Designing a minibinder against a pyridoxamine 5'-phosphate oxidase family protein

The target is a pyridoxamine 5'-phosphate oxidase family protein from an Actinomycetota bacterium.

Target sequence: MMIELSKETVLETLDPAECRRLLSTAVVGRVGLVVGDLAYVLPVNYALAADLVVFRTAQGSAFDRLARDRALTFEIDHVDPGFHAGWSVMAIGWGIGLEDHIAPEALHALQLRPWGMGSIPGWVGIRIDELTGRRIIALPRGMP

Starting binder sequence: MKTVEEKAEELVYKVKENSIIELDTDEEFEEAKEIAIKIIEKFPEYDEYTWEIVAALAINQLKQ

Predicted starting complex, target first:
Amino acid sequence: MMIELSKETVLETLDPAECRRLLSTAVVGRVGLVVGDLAYVLPVNYALAADLVVFRTAQGSAFDRLARDRALTFEIDHVDPGFHAGWSVMAIGWGIGLEDHIAPEALHALQLRPWGMGSIPGWVGIRIDELTGRRIIALPRGMP
Amino acid sequence: MKTVEEKAEELVYKVKENSIIELDTDEEFEEAKEIAIKIIEKFPEYDEYTWEIVAALAINQLKQ
């Protein structure tokens, strides 16, 4: 006899407030951008500041230049392996160079903790235009 | 006319709300306020949005 092994999965759409709360809880996300016909996805350490997702780059790198004045996608997620559940949040917005708005000496003060030897960071913010998110909950069989 | 301390306190509350930073003790709040005071005094020409960004980044670094 074959035992039914499927679990019920509940897919919840997250509202923008919950998406923003989740954005505040992670430290690594993925920046997505399109160059020509190719989509690039690069991991970054980030912080939420006002309506911006802020990350640092290697100043003058290809990524640093391509992330500015361009539509960007940003994604975070979490998987709970114990419950086969998880969530994801995606932000869509516009990449801006923070150096265009914040004086170099203010940004230098933010580097009191060393970032890396011989590297000058670039500062990019994604001004969030849209937040979407999903949560997947796998329920045990027979649970109400 | 608001004092620098009053402006800094308002800025910290804005950072808590918009950047979702937890400041759970009086000591954490006072540390954040001192950061905000320094930013306002050093960059008086910035608008409040720019102050908020710089303050949020600085306060976030302290909590890491």
């Amino acid at each position: 006899m074959m035992i039914e092994l499927s679990k019920e999965t509940v897919l919840e759409t997250l509202d923008p407030a919950e998406c923003r709360r989740l954005l505040s809880t992670a430290v690594v996300g993925r920046v997505g951008l399109v160059v020509g016909d190719l989509a690039y996805v690069l991991p970054v350490n980030y912080a939420l500041a006002a309506d911006l997702v802020v990350f640092r780059t290697a100043q003058g790198s290809a990524f640093d230049r391509l992330a500015r004045d361009r539509a960007l996608t940003f994604e975070i997620d979490h998987v709970d392996p114990g419950f086969h559940a998880g969530w994801s949040v995606m932000a869509i917005g516009w990449g801006i160079g923070l150096e265009d708005h914040i004086a170099p000496e203010a940004l230098h003060a933010l580097q009191l903790r060393p970032w890396g030897m011989g590297s000058i960071p670039g500062w990019v913010g994604i001004r969030i235009d849209e937040l979407t998110g999903r949560r997947i909950i796998a329920l045990p069989r027979g649970m109400p | 006319m608001k004092t620098v301390e009053e402006k800094a306190e308002e800025l910290v509350y804005k950072v808590k709300e918009n950047s979702i930073i937890e400041l759970d003790t009086d000591e954490e709040f006072e540390e954040a306020k001192e950061i905000a005071i320094k930013i306002i005094e050093k960059f008086p020409e910035y608008d409040e949005y720019t102050w908020e960004i710089v303050a949020a980044l600085a306060i976030n670094q302290l909590k890491q």

Nothing here is measured in a laboratory: structures and outcomes alike are computed predictions.

1. Problem: The binder's Ile20 rests against target Arg20 and Ser24, and its Glu52 against target Ala50. Is this binder improved by glutamate in place of Ile20 and valine in place of Glu52? Solution: It appears not; predicted binding worsens, and the start remains the working design. Glu20 meets target Arg21 and Ser24, while Val52 keeps target Ala50. These similar contacts do not explain the loss.

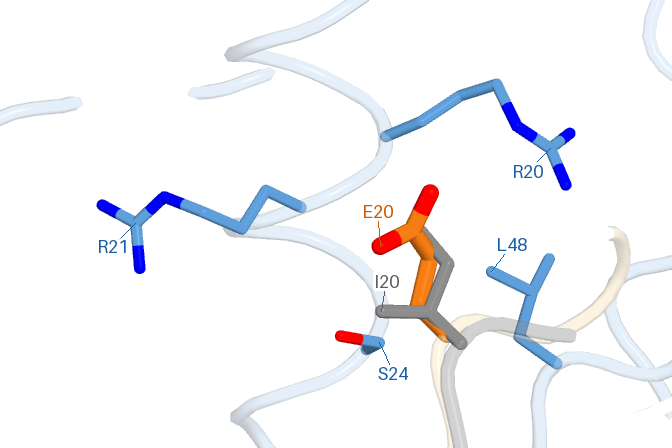
Glutamate in place of Ile20 near target Arg20, Arg21 and Ser24, with the old side chain gray, the new orange and the target blue. These views use one predicted model apiece and draw its polar contacts as dashes; some don't hold up in repeat predictions, and the text doesn't count them.

2. Problem: Binder Leu57 lies against target Ala49, Val54 and Leu110. Does methionine in its place cost us any binding? Solution: Yes, predicted binding falls, with no reliable pose. In this setting, branched leucine may fit the nonpolar patch better than flexible methionine.

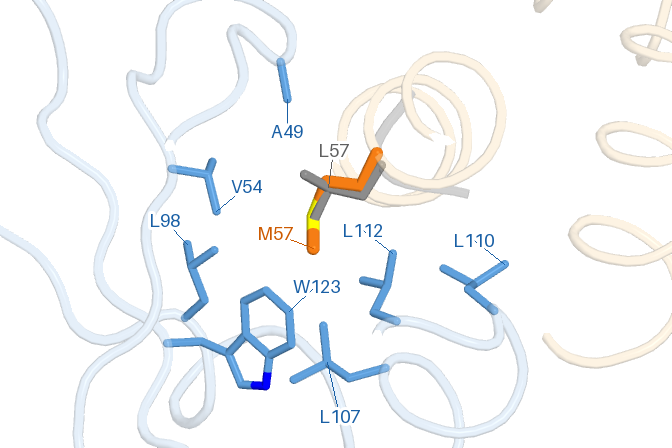
Methionine in place of Leu57, near target Ala49, Val54 and Leu110.

3. Problem: Binder Ser19, on the first helix, hydrogen-bonds to the backbone of target Ala50. Is glutamine in its place expected to enhance or reduce affinity? Solution: It is expected to reduce it greatly, and the placement becomes uncertain. A longer side chain probably cannot fit so close to the target backbone.

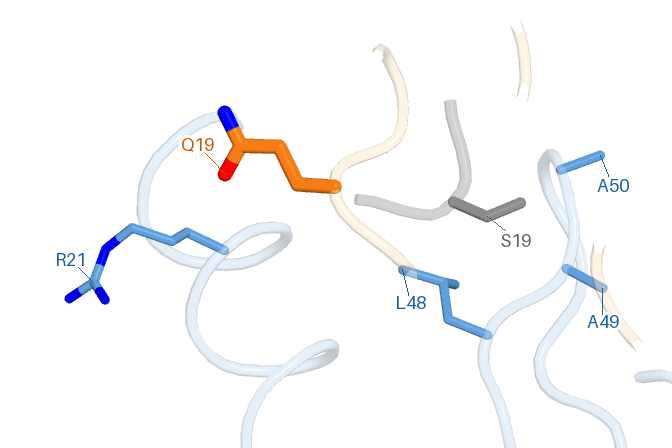
Glutamine in place of Ser19, overlaid on the earlier pose near target Leu48 and Ala50.

4. Problem: Binder Ser19 bonds to target Ala50, Phe43 touches target Glu105 and Ala106, and Gln61 touches target Leu110 and bonds to its backbone. Do methionines in place of Ser19 and Phe43, with valine in place of Gln61, help or harm? Solution: They harm predicted binding severely, leaving no dependable pose. Losing two hydrogen-bonding side chains may contribute.

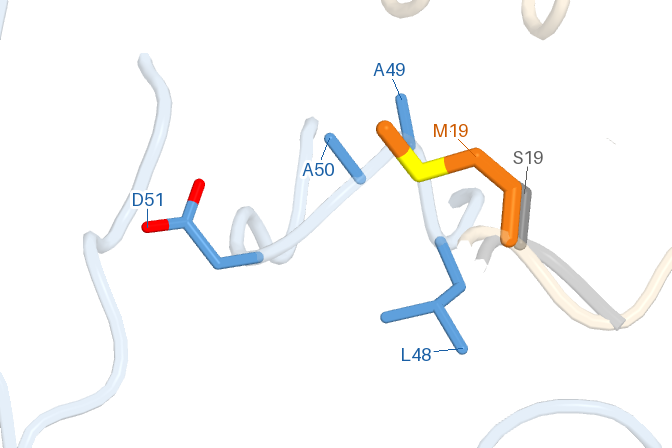
Methionine in place of Ser19, overlaid on the earlier pose near target Ala50 and Asp51.

5. Problem: On the binder's third helix, Glu52 touches target Ala50, Val54 meets target Ile102, and Ala58 grazes target Leu110. Valine in place of Glu52, aspartate in place of Val54 and tryptophan in place of Ala58: gain, loss or wash? Solution: A large predicted loss, without a clear pose. A charge beside nonpolar Ile102 is one suspect, and tryptophan's bulk another.

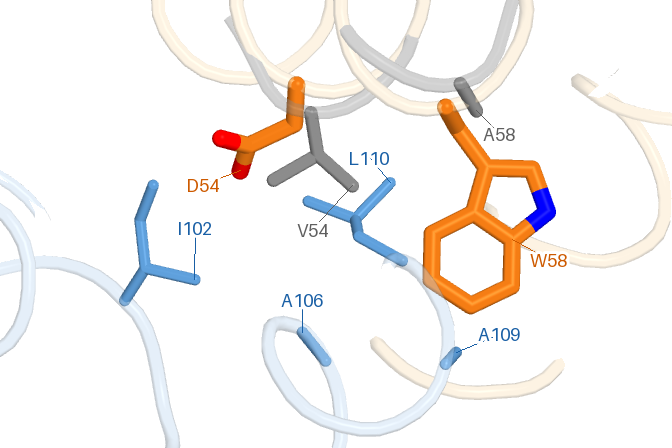
Aspartate in place of Val54 and tryptophan in place of Ala58, overlaid on the earlier pose near target Ile102 and Leu110.

6. Problem: Binder Val54 touches target Ile102. Should methionine in its place be avoided? Solution: No, it boosts predicted binding and enters the working design. Met54 reaches both Ile102 and Leu110 of the target, so its length probably helps bridge them. Binder Tyr46 and Thr50 also gain Ile102, and Gln61 gains target Gln111, while Phe43 loses target Glu105.

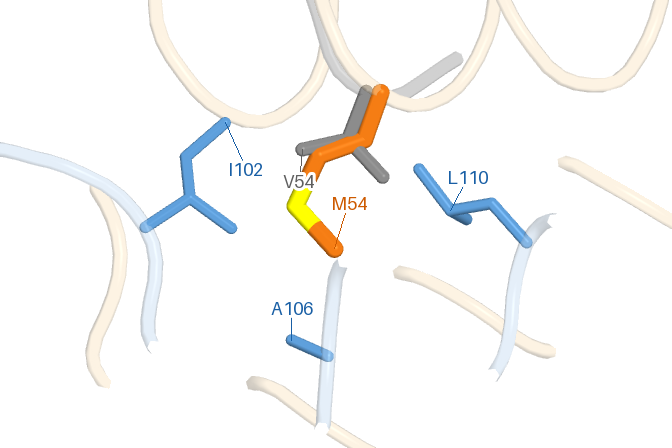
Methionine in place of Val54, near target Ile102, Ala106 and Leu110.

7. Problem: Binder Leu62 leans on target Leu112. Is the binder improved by glutamate in place of Leu62? Solution: It appears not; predicted binding hardly changes, and the working design keeps leucine. Glu62 still touches Leu112, suggesting that this contact does not require a wholly nonpolar side chain.

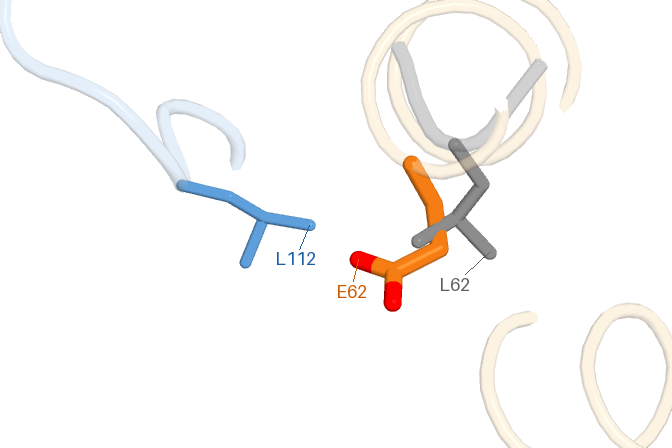
Glutamate in place of Leu62, beside target Leu112.

8. Problem: Binder Ile20 touches target Arg20 and Ser24, Thr50 meets target Ile102, and Leu57 meets target Ala49, Val54, Leu110 and Trp123. Do glycine in place of Ile20, valine in place of Thr50 and methionine in place of Leu57 cost us anything? Solution: No, modelled binding improves, and all three are carried forward. Gly20 only brushes Ser24, Val50 keeps Ile102, and Met57 lies against target Leu98 and Trp123. Binder Ser19 moves its hydrogen bond to the backbone of target Leu48, while binder Gln61 and Leu62 ease off target Gln111 and Leu112, respectively. Since Met57 alone loses ground in candidate 2, its effect may depend on its neighbours.

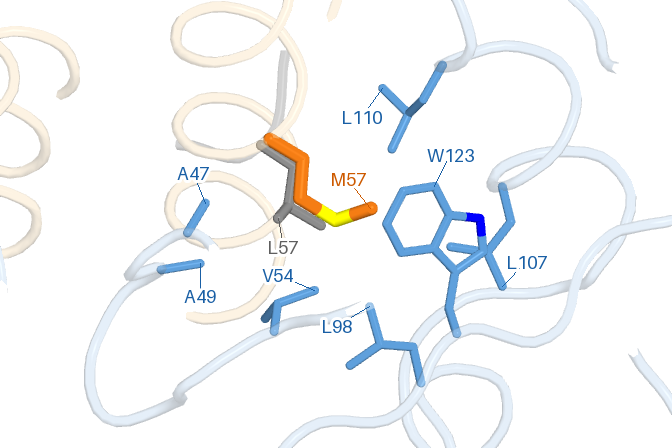
Methionine in place of Leu57, near target Leu98, Leu107 and Trp123.

9. Problem: Binder Ser19 bonds to target Leu48, Glu52 touches target Ala50, and Gln61 touches target Leu112. Are tryptophan in place of Ser19, phenylalanine in place of Glu52 and leucine in place of Gln61 expected to enhance or reduce affinity? Solution: A steep reduction is expected, and no trustworthy pose emerges. Crowding at position 19 would agree with candidate 3, though any of the three could contribute.

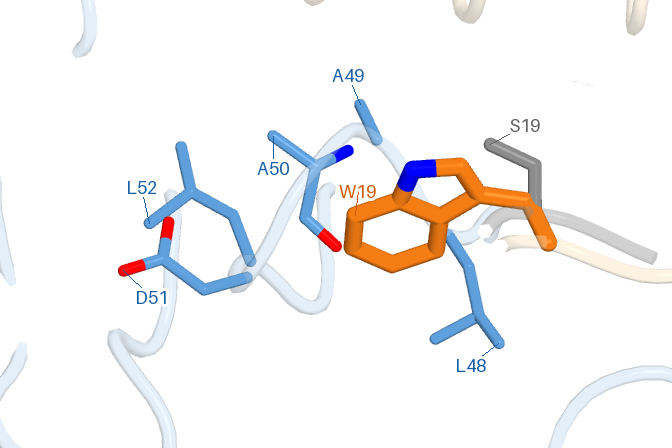
Tryptophan in place of Ser19, overlaid on the earlier pose near target Leu48 and Ala50.

10. Problem: Binder Ile53 presses against Leu52 on a target strand. Plainly, does threonine in place of Ile53 help or harm? Solution: It harms predicted binding greatly, and the pose becomes doubtful. Smaller and more polar, threonine probably covers that leucine poorly.

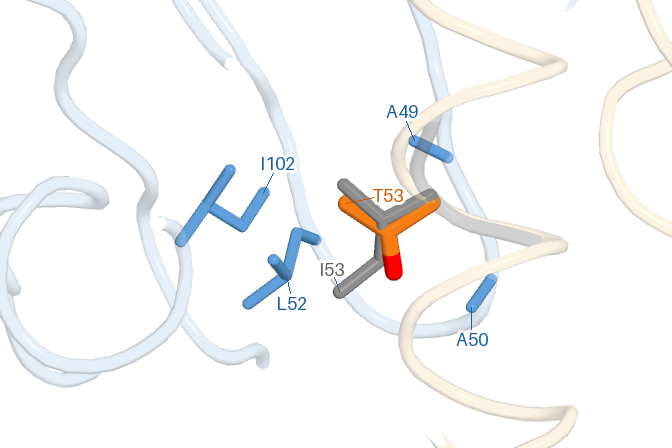
Threonine in place of Ile53, near target Leu52 and Ile102.

11. Problem: Binder Ser19 bonds to target Leu48, Met57 touches target Leu98 and Trp123, and Gln61 touches target Leu112. Leucine in place of Ser19, valine in place of Met57 and threonine in place of Gln61: gain, loss or wash? Solution: A heavy computed loss. Leu19 touches target Ala47, Val57 keeps only Trp123, and Thr61 keeps Leu112. The missing serine bond and shorter reach at 57 may outweigh new contacts from binder Asn18, Glu52 and Ile53 to target Leu48, Ala50 and Leu98, respectively.

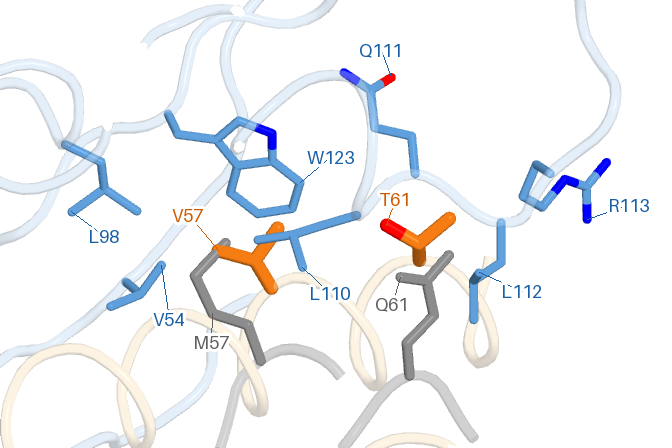
Valine in place of Met57 and threonine in place of Gln61, near target Leu98, Leu112 and Trp123.

12. Problem: Binder Glu52 touches target Ala50, Ile53 meets target Leu52, and Ala58 skims target Leu112. Should we avoid combining leucine in place of Glu52, serine in place of Ile53 and phenylalanine in place of Ala58? Solution: Yes, predicted binding drops sharply, with no settled pose. As in candidate 10, a small polar residue at 53 may be enough to explain it.

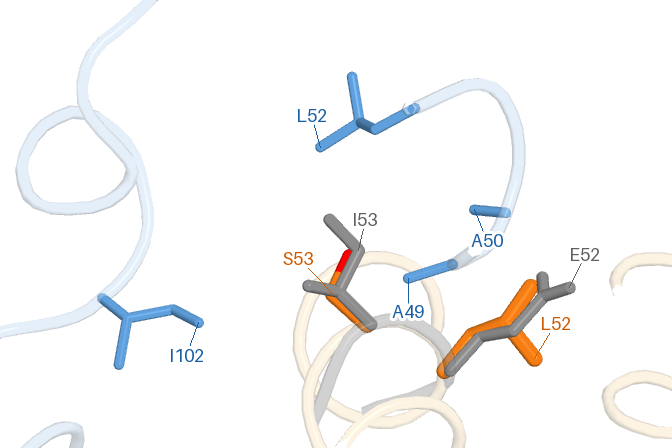
Serine in place of Ile53 and leucine in place of Glu52, overlaid on the earlier pose near target Ala50 and Leu52.

13. Problem: Binder Phe43 sits against target Ala106, and Ala56 against target Ala49. Is the binder improved by leucine in place of Phe43 and arginine in place of Ala56? Solution: It appears not; modelled binding is far worse and the placement unreliable. Arginine may crowd the spot where two alanines meet, or the lost aromatic ring may matter.

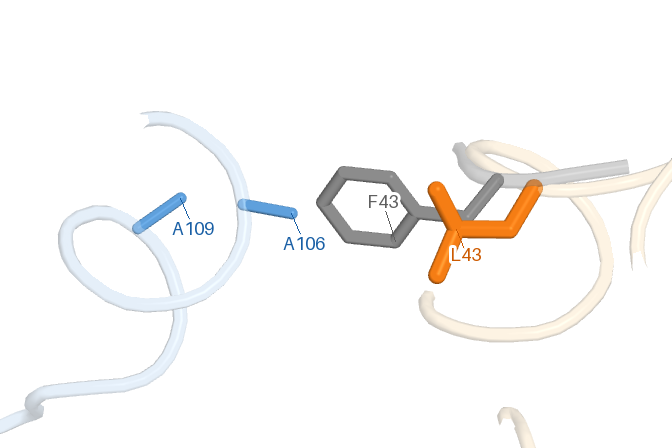
Leucine in place of Phe43, overlaid on the earlier pose near target Ala106 and Ala109.

14. Problem: Binder Glu52 and Ile53 touch target Ala50 and Leu52, respectively, and Ala58 grazes target Leu112. Do leucine in place of Glu52, threonine in place of Ile53 and valine in place of Ala58 cost us anything? Solution: Yes, much predicted binding is lost, and no convincing pose remains. Thr53 is the likeliest cause, being damaging on its own.

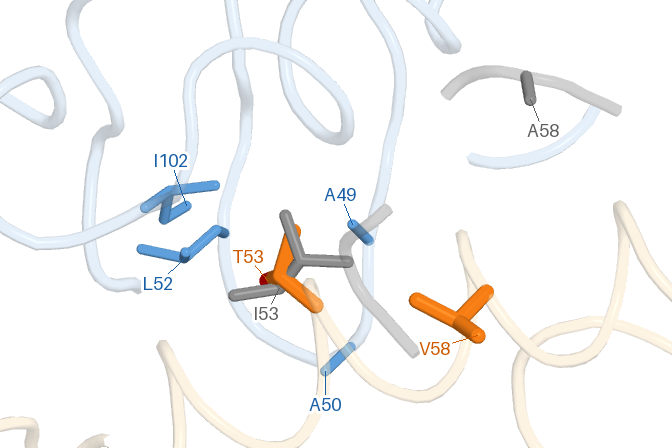
Threonine in place of Ile53 and valine in place of Ala58, with target Leu52 and Ile102.

15. Problem: Binder Asn18 makes only glancing contact with target Leu48 and Ala50. Is valine in its place expected to enhance or reduce affinity? Solution: It is expected to reduce it sharply, leaving the pose uncertain. Such light contacts do not explain this; branched valine might disturb the helix that positions binder Ser19.

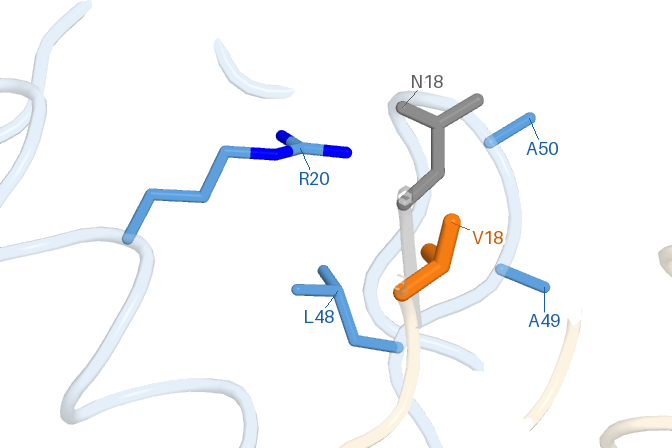
Valine in place of Asn18, near target Arg20, Leu48 and Ala50.

16. Problem: Binder Leu62 just brushes target Leu112, and the terminal Gln64 has no lasting contact. Do glutamate in place of Leu62 and leucine in place of Gln64 help or harm? Solution: They help predicted binding greatly, and both join the working design. Glu62 only grazes target Arg113, but Leu64 nestles among target Tyr46, Ala47, Val54 and Trp123, its backbone hydrogen-bonding to target Arg56. Binder Gln61 now bonds to the Arg113 backbone, and binder Phe43 and Tyr46 gain target Ala109 and Ala106, respectively. Filling a nonpolar pocket with leucine probably drives the gain, since Glu62 alone is neutral in an earlier setting, but Leu64 is not tested separately.

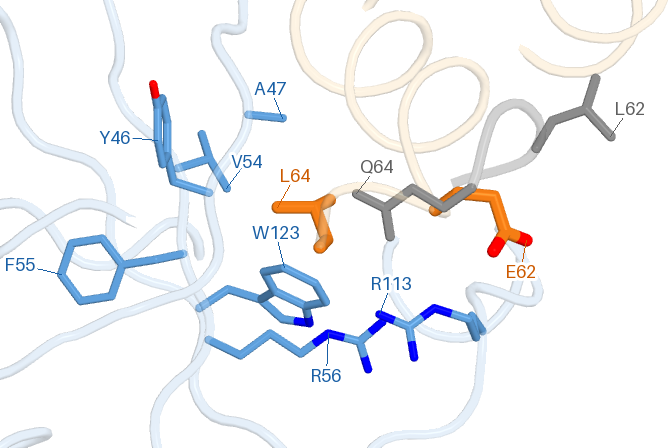
Leucine in place of Gln64 and glutamate in place of Leu62, with the old binder overlaid on the new pose, near target Tyr46, Arg113 and Trp123.

17. Problem: Binder Phe43 touches target Ala106 and Ala109. Binder Tyr49 touches target Ala50 and hydrogen-bonds to Asp51, while binder Lys63 bonds to the backbones of target Ser24 and Tyr46. Leucine in place of Phe43, isoleucine in place of Tyr49 and phenylalanine in place of Lys63: gain, loss or wash? Solution: A large predicted loss, with no credible pose. Lost side-chain hydrogen bonds are a plausible cause, although Leu43 also appears in candidate 13.

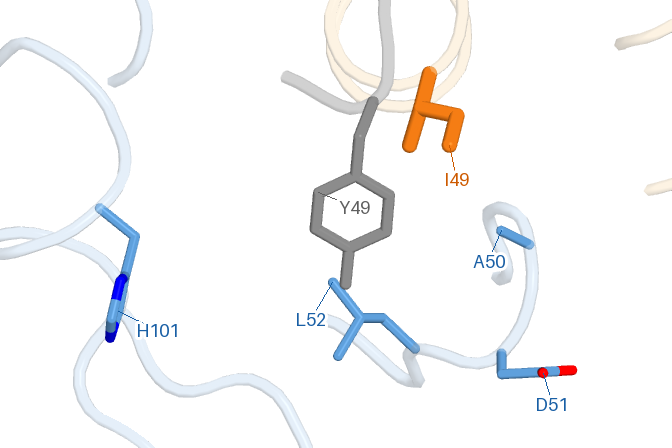
Isoleucine in place of Tyr49, near target Ala50 and Asp51.

The best design is candidate 16, predicted to bind far better than the start through a confidently modelled interface. It carries Gly20, Val50, Met54, Met57, Glu62 and Leu64.

Final binder sequence: MKTVEEKAEELVYKVKENSGIELDTDEEFEEAKEIAIKIIEKFPEYDEYVWEIMAAMAINQEKL

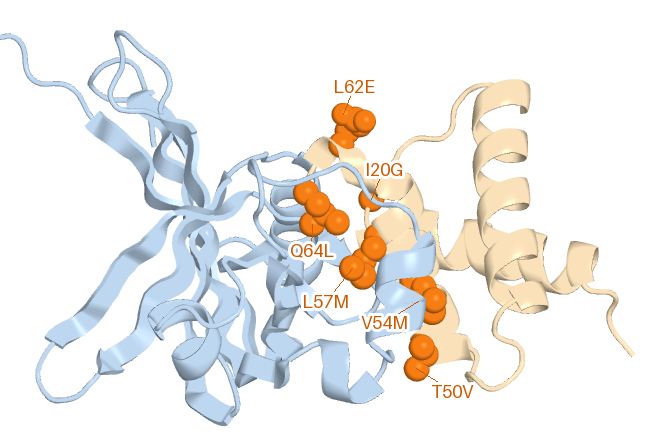
The final complex, with the target pale blue, the binder pale orange and side chains that differ from the start as orange spheres.

What does this target want? The predictions favor nonpolar side chains with enough reach along the binder's third helix and tail. Ile53 covers target Leu52 and Ile102, and Met54 spans target Ile102, Ala106 and Leu110. Met57, favored only alongside other substitutions, meets target Val54, Leu98, Leu107 and Trp123, while Leu64 fills the pocket beside target Tyr46.

Around this core, they favor keeping the binder's hydrogen-bonding residues: Asn18, small Ser19, Tyr46, Tyr49, Gln61 and Lys63. Aromatic Phe43 and small Ala56 also look worth keeping against the target's alanines. Of these, only positions 18 and 19 are tested alone.

The predictions argue most clearly against enlarging binder Ser19, putting valine at 18, or making 53 small and polar. Charge at binder position 54 and bulk at 56 or 58 also look risky, though that evidence comes only from combined substitutions.